The binder covers a largely hydrophobic patch on a BlaI/MecI/CopY family transcriptional regulator from Eubacteriales, where a helix face meets nearby loops and a short strand. The binder is a nanobody, and residues are numbered sequentially along each chain, not by an antibody scheme. All structures and outcomes here come from computed models of the interface, not from measurement.

Target sequence: MAEIQLGVIEARYADMIWAHEPVTSSELVKMTAVEFNWKRTTAHNVLRRLIDKGLFRNENGVVTAVISRDEFYSMQSRQYVEDTFDGSLPAFLAAFMQGGKITADEAEEIRRMIDRAEE

Starting nanobody, the first running best: QVQLVESGGGLVQPGGSLRLSCAASGFTFSKQVMGWFRQDPGKEREFVAALLVGLGLPAYADSVKGRFTISRDNAKNTLYLQMNNPKPEDTAVYYCARSSGKGSLLSASGYDYWGQGTQVTVSS

This is the structural model for those sequences.
């Protein structure tokens, strides 16, 4: 479970990279110092972990995405449902809804999404 | 030099199984998105499955979901496609490919290196 998900700081950094790529690792060090209050070593170490996971690549100091944010989270969410709920989206939704009710606006949007997916 | 070499194709009966392999070299395999595509003569290459190799996260075409499984062995730099319960419609040349990082992972245009292909024939 934890092996396929990003940690909190990894997810924050990944979002920054997806928003600015192509971007140099030097610029990322500056951005993370300002926005996250990170040391240079933290920025390098977290970037390395994201690259090792296959989300980004660093070619001659320029960082680019291997996979888009939407593609990554689509793959991750589908695998989570497969691993934890035996591929059953209804089982996942049932578990989610035990934590509280959804708003009327959310319910309507979900109904529209379901109608489009069935086409 | 990037090289992708598919193997494991052949004749399989409906309801049987077949495993395709793709040996990869010339790049760091674990840091890639890799894909399987298939092609009938005279048609465009059709997406089958993709894998974010480092995390082992897959995506599948709807037509193969639940029947095919993409996987890898990082120690052997090898991508796999396990084909369970194949149908005559799965008959095609199957290609291993590496994502360019640009375009859609669900489209052949998102991939910049390709193997030579391996034929899979599902008897009717």
């Amino acid at each position: 479970m934890a092996e396929i998900q990003l940690g909190v700081i990894e997810a924050r950094y990944a979002d920054m990279i997806w928003a600015h790529e192509p971007v140099t690792s030097s610029e990322l060090v500056k951005m993370t110092a300002v926005e996250f209050n990170w040391k240079r070593t933290t920025a390098h170490n977290v970037l390395r972990r994201l690259i090792d996971k296959g989300l980004f690549r660093n070619e001659n100091g320029v960082v680019t995405a291997v996979i888009s944010r939407d593609e990554f989270y689509s793959m991750q969410s589908r695998q989570y449902v497969e691993d934890t709920f035996d591929g059953s989206l209804p089982a996942f939704l049932a578990a989610f809804m035990q934590g509280g009710k959804i708003t009327a606006d959310e319910a309507e949007e979900i109904r529209r999404m379901i109608d489009r997916a069935e086409e | 030099q990037v090289q992708l070499v598919e193997s494991g194709g052949g004749l399989v009966q409906p309801g049987g199984s077949l495993r395709l392999s793709c040996a990869a070299s010339g790049f760091t395999f674990s840091k890639q998105v890799m894909g399987w595509f298939r092609q009938d003569p005279g048609k465009e290459r059709e997406f089958v499955a993709a894998l974010l190799v480092g995390l082992g996260l897959p995506a599948y075409a709807d037509s193969v979901k639940g029947r095919f499984t993409i996987s890898r062995d990082n120690a052997k730099n090898t991508l796999y496609l396990q084909m369970n319960n194949p149908k005559p419609e799965d008959t095609a040349v199957y290609y291993c490919a590496r994502s360019s990082g640009k375009g859609s992972l669900l489209s052949a245009s998102g991939y910049d290196y390709w193997g030579q292909g391996t034929q899979v024939t599902v008897s009717s």

## Step 1: positions 57, 104 and 105

Keep or cut L to I at position 57, S to V at 104 and L to I at 105? Cut; predicted binding worsens sharply. The binder's L57, in CDR2, lies against the target's I4, F72, M75, Q76 and Q79. In CDR3, S104 grazes the target's E71, while L105 rests on I67 and E71 and hydrogen-bonds to E71 through its backbone. The variant has no reliable placement, and no single mutation can be blamed.

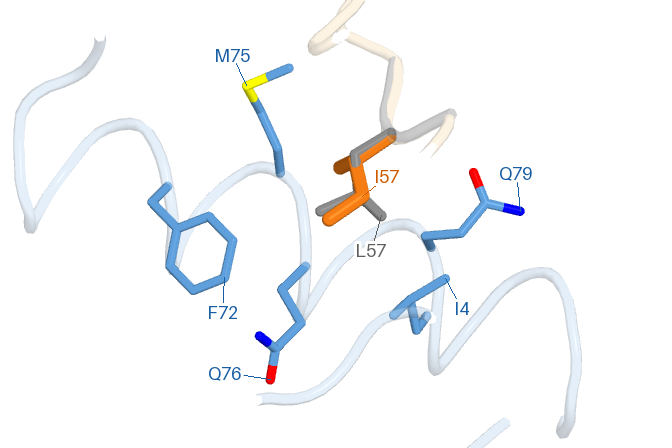
L to I at 57, laid onto the earlier pose near I4, F72, M75, Q76 and Q79, with the old side chain gray, the new one orange and target residues blue. In every panel, a dashed line is a polar contact in that particular model; the text goes by what most predictions agree on, which may be fewer bonds.

## Step 2: position 33

Does V to I at position 33 weaken the binder? Yes, it is predicted to be far weaker. V33, in CDR1, makes a hydrophobic contact with the target's I67. Isoleucine adds only a methylene, yet the model cannot settle on a binding position. The contacts do not explain so large a loss.

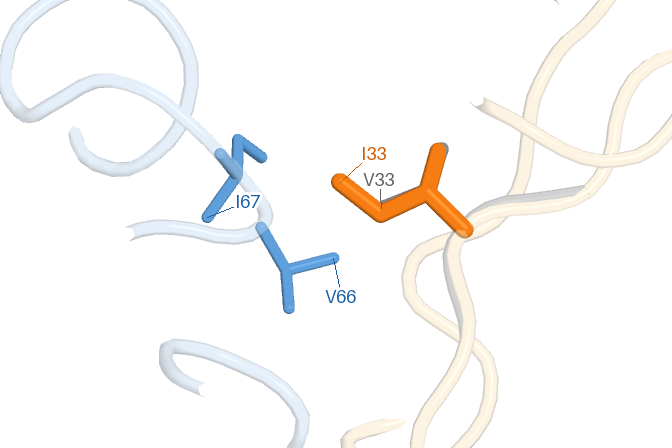
V to I at 33, laid onto the earlier pose beside the target's V66 and I67.

## Step 3: position 30

What's the likely effect of S to R at position 30? Likely a large loss in binding. S30, in CDR1, only brushes the target's D52. Arginine could in principle pair with that acid, but no dependable complex emerges, and the old contact gives no clear reason.

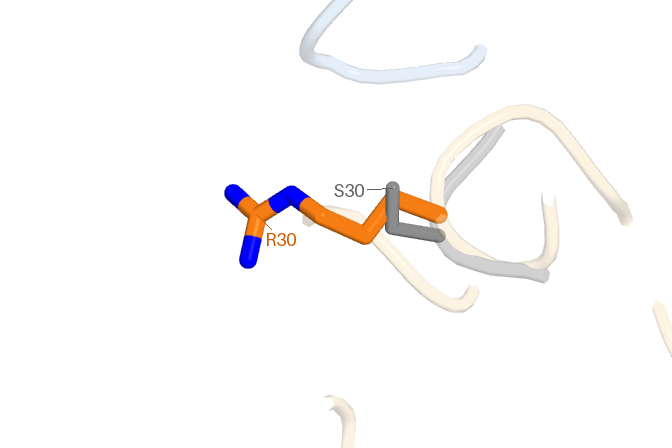
S to R at 30, laid onto the earlier pose, with no target residue close enough to draw.

## Step 4: position 58

Is P to A at position 58 likely to gain or lose affinity? Likely to lose a great deal. P58 leans on the target's Q79, and the alanine variant's placement is uncertain. Proline restricts the backbone, so it may also hold CDR2 in a shape that presents the neighboring L57 to the target helix.

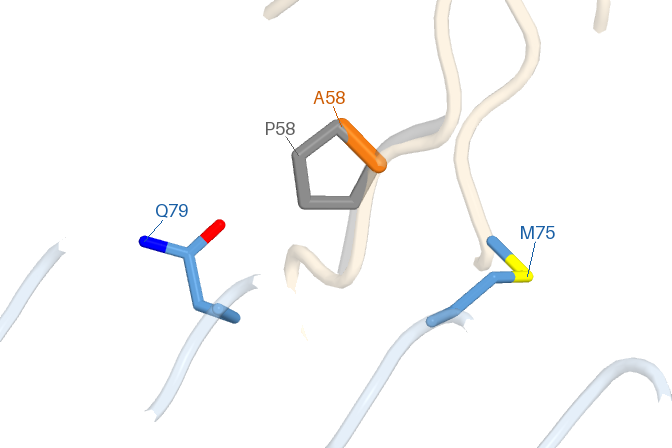
P to A at 58, laid onto the earlier pose near the target's M75 and Q79.

## Step 5: positions 50, 51 and 55

What's the call on A to W at position 50, L to M at 51 and L to Y at 55? Cut; modelled binding is much worse. The binder's A50 and L51 just reach the target's M75, while its L55 sits against K53 and F72. No trustworthy pose remains. Tryptophan adds considerable bulk at the base of CDR2, but its effect cannot be separated from the others.

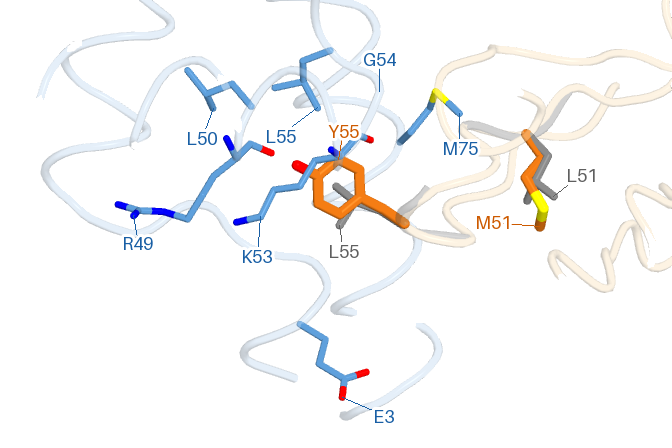
L to Y at 55 and L to M at 51, laid onto the earlier pose near the target's K53, G54, L55 and M75.

## Step 6: positions 33, 104 and 105

Do V to L at position 33, S to I at 104 and L to I at 105 make a weaker binder? Yes, far weaker in the prediction. V33 and L105 both touch the target's I67, and L105 and, faintly, S104 meet E71. The replacements are all hydrophobic, yet the variant fails to dock convincingly. Which mutation is responsible stays open.

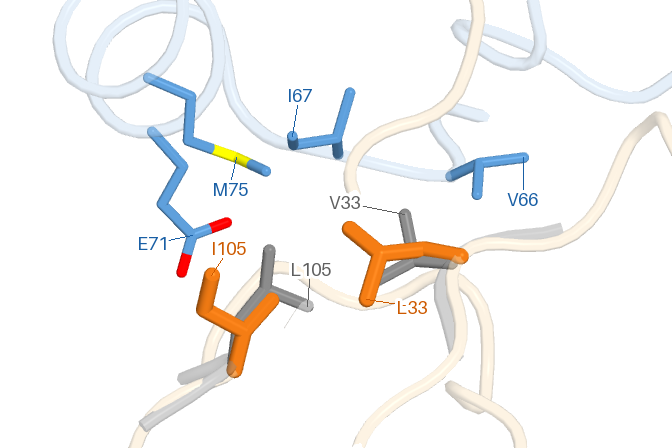
L to I at 105 and V to L at 33, laid onto the earlier pose near the target's V66, I67, E71 and M75.

## Step 7: position 58

What should we expect from P to G at position 58? A steep fall in predicted binding. Glycine removes the ring that meets the target's Q79 and gives the backbone more freedom. As with alanine, the pose becomes unreliable, which suggests that proline's rigidity, its contact or both matter.

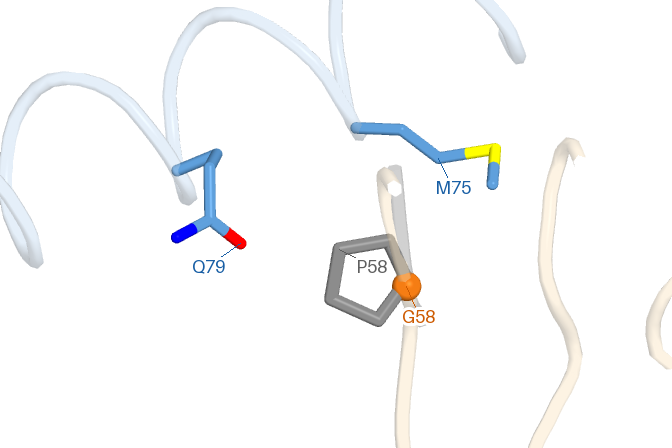
P to G at 58, laid onto the earlier pose near the target's M75 and Q79.

## Step 8: position 57

Would L to I at position 57, on its own, gain or lose affinity? It is predicted to lose heavily. L57 nestles among the target's I4, F72, M75, Q76 and Q79, and the isoleucine variant has no settled position. Isoleucine is the same size but branches closer to the backbone, so shape probably matters here. This mutation alone could account for step 1.

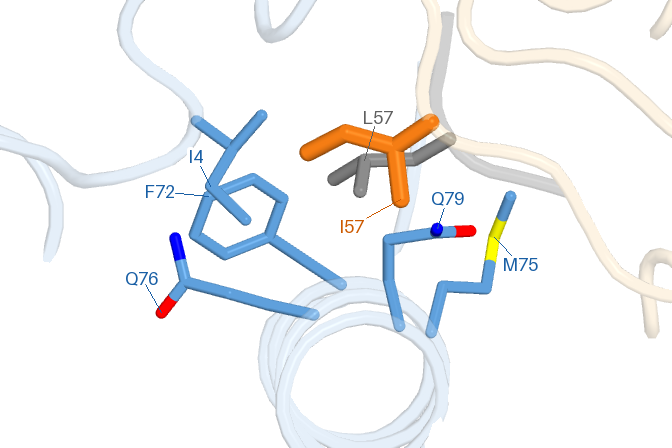
L to I at 57, with the target's I4, F72, M75, Q76 and Q79.

## Step 9: position 51

Is L to S at position 51 one to keep? No; computed binding drops steeply. L51 has only a glancing contact with the target's M75, too little to explain why the model now fails to place the binder. This position often faces the nanobody's core, so a small polar residue may undermine CDR2 from within.

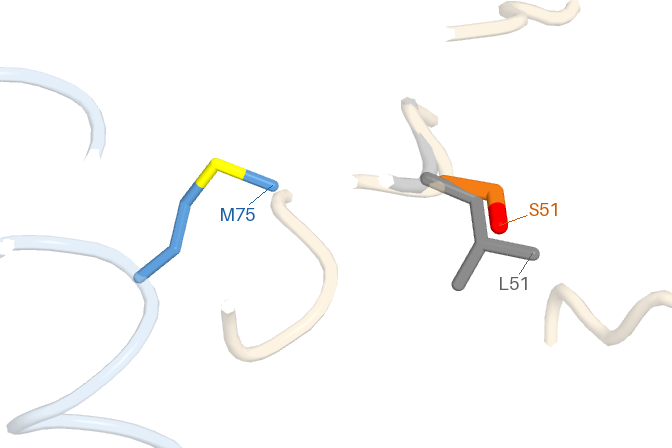
L to S at 51, laid onto the earlier pose near the target's M75.

## Step 10: position 52

Does L to F at position 52 weaken binding? Yes, greatly, according to the prediction. The binder's L52 fits against the target's G54 and F72. Phenylalanine keeps the hydrophobic character but yields no credible complex, perhaps because its broad, rigid ring does not fit that space.

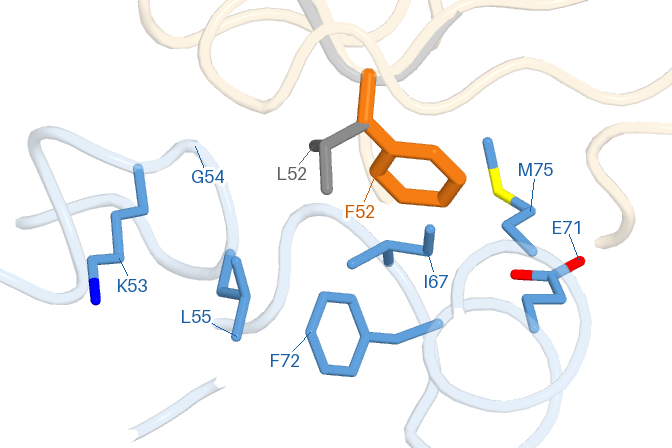
L to F at 52, laid onto the earlier pose among the target's G54, L55, I67, F72 and M75.

## Step 11: position 52

What's the likely effect of L to S at position 52? Likely a major loss in binding, again with no dependable pose. Serine is polar and probably too short to cover the target's G54 and F72. With both a larger and a smaller residue faring badly, the site appears to suit a medium-sized hydrophobic side chain.

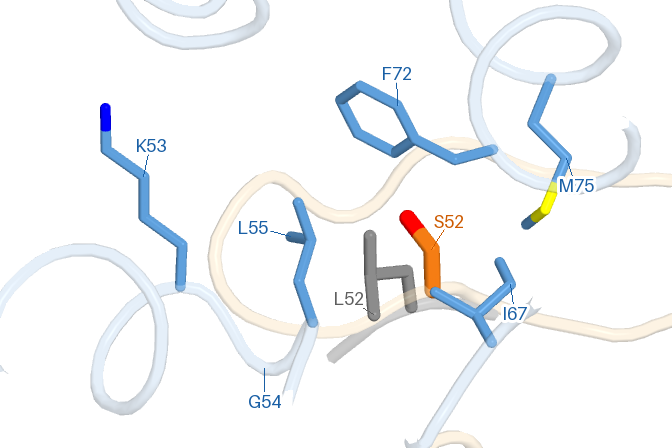
L to S at 52, laid onto the earlier pose among the target's G54, L55, I67, F72 and M75.

## Step 12: position 31

Is K to Q at position 31 likely to gain or lose affinity? Likely to gain. K31, in CDR1, touches the target's I51 and forms a salt bridge with D52. Glutamine keeps the I51 contact and hydrogen-bonds to D52 instead. Exposed salt bridges often contribute little because water competes for both charges, so a shorter, neutral partner may serve better. This variant becomes the running best.

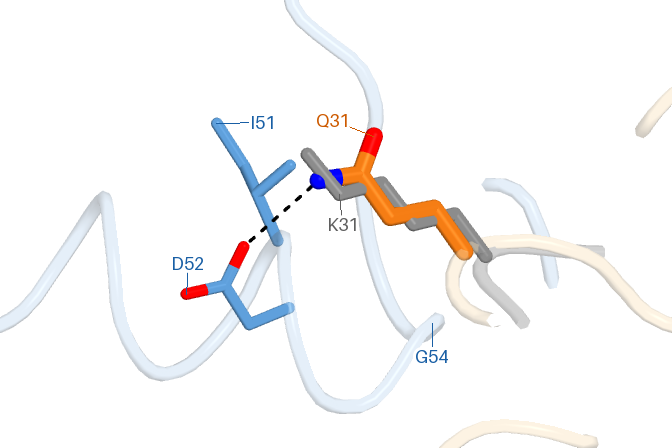
K to Q at 31, with the target's I51, D52 and G54.

## Step 13: position 55

Keep or cut L to Y at position 55? Keep; predicted binding improves, making this the running best. The binder's leucine touches the target's I4, K53 and F72. Tyrosine retains these, reaches the target's L55, hydrogen-bonds to the backbone of I4 and makes a backbone-to-backbone hydrogen bond with K53. A ring with a polar tip seems well suited to a hydrophobic site edged by exposed backbone.

Other contacts shift too. The binder's Q31 leaves I51 to lie against the target's R57 and form a backbone hydrogen bond with it, L52 trades G54 for I67, and V33 loses a contact with V66. The tyrosine also appeared in step 5, so that loss probably came from its companions or the earlier background.

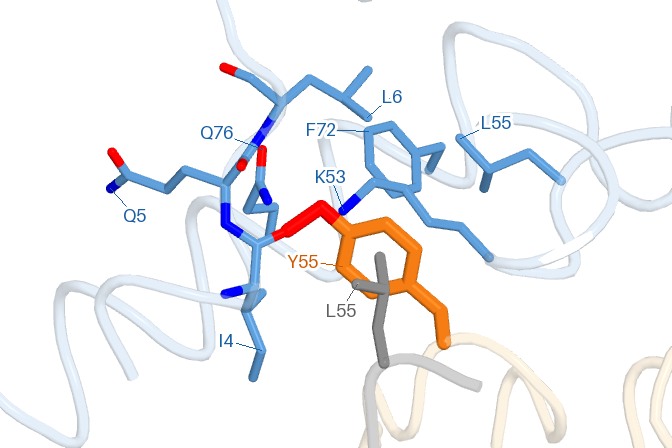
L to Y at 55, with the target's I4, K53, L55, F72 and Q76.

## Step 14: positions 55, 58 and 106

Do Y to F at position 55, P to M at 58 and L to K at 106 weaken the binder? Yes, it is predicted to be weaker. Phenylalanine keeps the ring contacts and the backbone bond with the target's K53, and adds Q5 and L6, but lacks the hydroxyl and loses the bond to I4. M58 only skims M75 and Q79, and the binder's A59 comes away from M75. Position 106 has no lasting contact either way. The missing hydroxyl and missing proline are both plausible causes, and none of these mutations is kept.

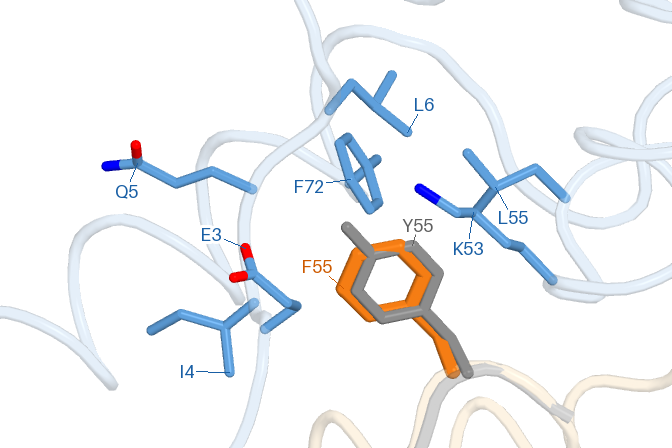
Y to F at 55, with the target's I4, Q5, L6, K53, L55 and F72.

## Step 15: positions 32, 105 and 110

What's the likely effect of Q to N at position 32, L to V at 105 and G to S at 110? Likely a gain in binding. N32 preserves glutamine's hydrogen bond to the target's R57. In the running best, L105 lies against I67 and E71; the shorter valine instead meets M75 and restores the backbone hydrogen bond to E71 seen at the start. Position 110 stays clear of the target. CDR3 may sit better against the helix, but no mutation is isolated, and all three carry forward together.

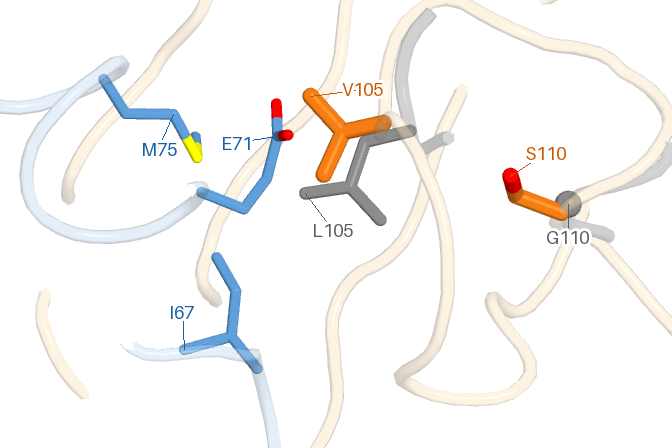
L to V at 105 and G to S at 110, with the target's I67, E71 and M75.

## Step 16: position 55

Would Y to K at position 55 gain or lose affinity? It is expected to lose. In the running best, Y55 also hydrogen-bonds to the target's Q76. Lysine bonds to the backbone of E3 and I4 and retains contact with K53 and F72, but gives up Q76 and the target's L55. It also puts a positive charge near K53. Repulsion and the missing ring probably outweigh the new bond, so tyrosine stays.

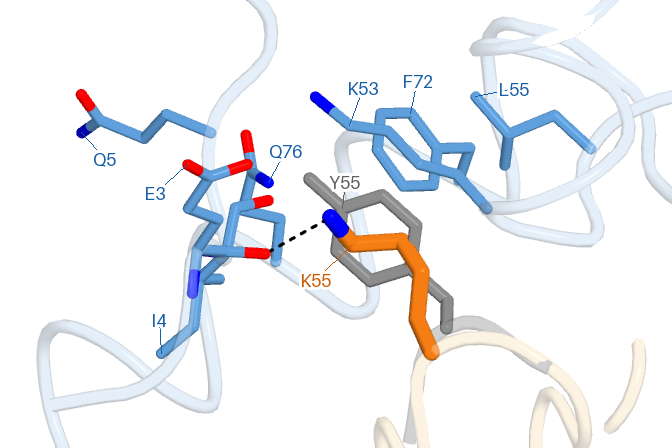
Y to K at 55, with the target's E3, I4, K53, L55, F72 and Q76.

## Step 17: positions 33, 106 and 107

What's the call on V to I at position 33, L to R at 106 and S to D at 107? Indifferent; predicted binding is about flat, and the running best stands. I33 touches the target's I67 just as valine does. R106 comes near the target's like-charged R78, and position 107 makes no sustained contact before or after. Isoleucine is tolerated in this combination, unlike in step 2, so its effect seems to depend on the surrounding sequence.

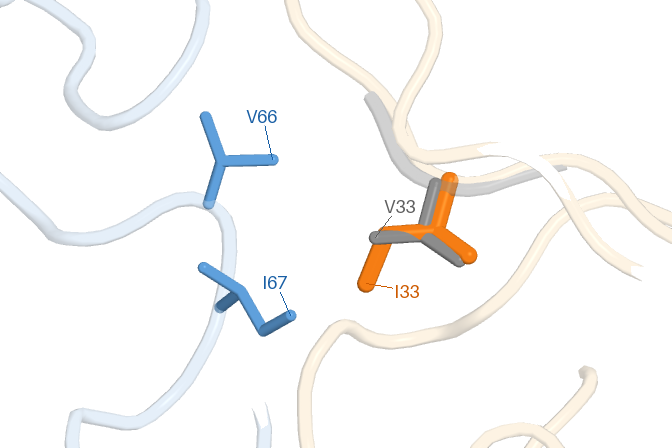
V to I at 33, with the target's V66 and I67.

## What this target wants

The best design overall comes from step 15. It carries K to Q at position 31, Q to N at 32, L to Y at 55, L to V at 105 and G to S at 110. It is predicted to bind far better than the start, with a confidently modelled interface.

Final sequence: QVQLVESGGGLVQPGGSLRLSCAASGFTFSQNVMGWFRQDPGKEREFVAALLVGYGLPAYADSVKGRFTISRDNAKNTLYLQMNNPKPEDTAVYYCARSSGKGSVLSASSYDYWGQGTQVTVSS

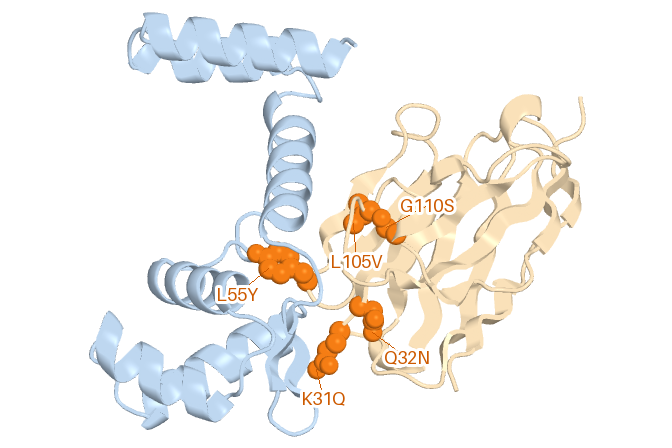
The whole final complex, with the target pale blue, the binder pale orange and side chains that differ from the start as orange spheres.

The predictions favor an interface carried by CDR2 around the target's F72. Leucine at binder position 52 covers I67 and F72, leucine at 57 fits along the helix from F72 to Q79, and proline at 58 meets Q79. Position 55 does best with tyrosine, which combines ring contacts with hydrogen bonds to the I4 backbone and Q76.

Around that center, they favor neutral amides at 31 and 32 facing the target's R57, and a modest hydrophobic side chain at 33 against I67. Valine at 105 meets M75 and bonds to E71 through its backbone, though it is supported only as part of a combination.

They disfavor lysine at 55 beside the target's K53, arginine at 30, serine at 51, a much larger or smaller residue at 52, isoleucine at 57 and replacing the proline at 58. Most of those losses arise on the starting design, where even mild mutations unsettle the model, so they mark risks more than firm limits.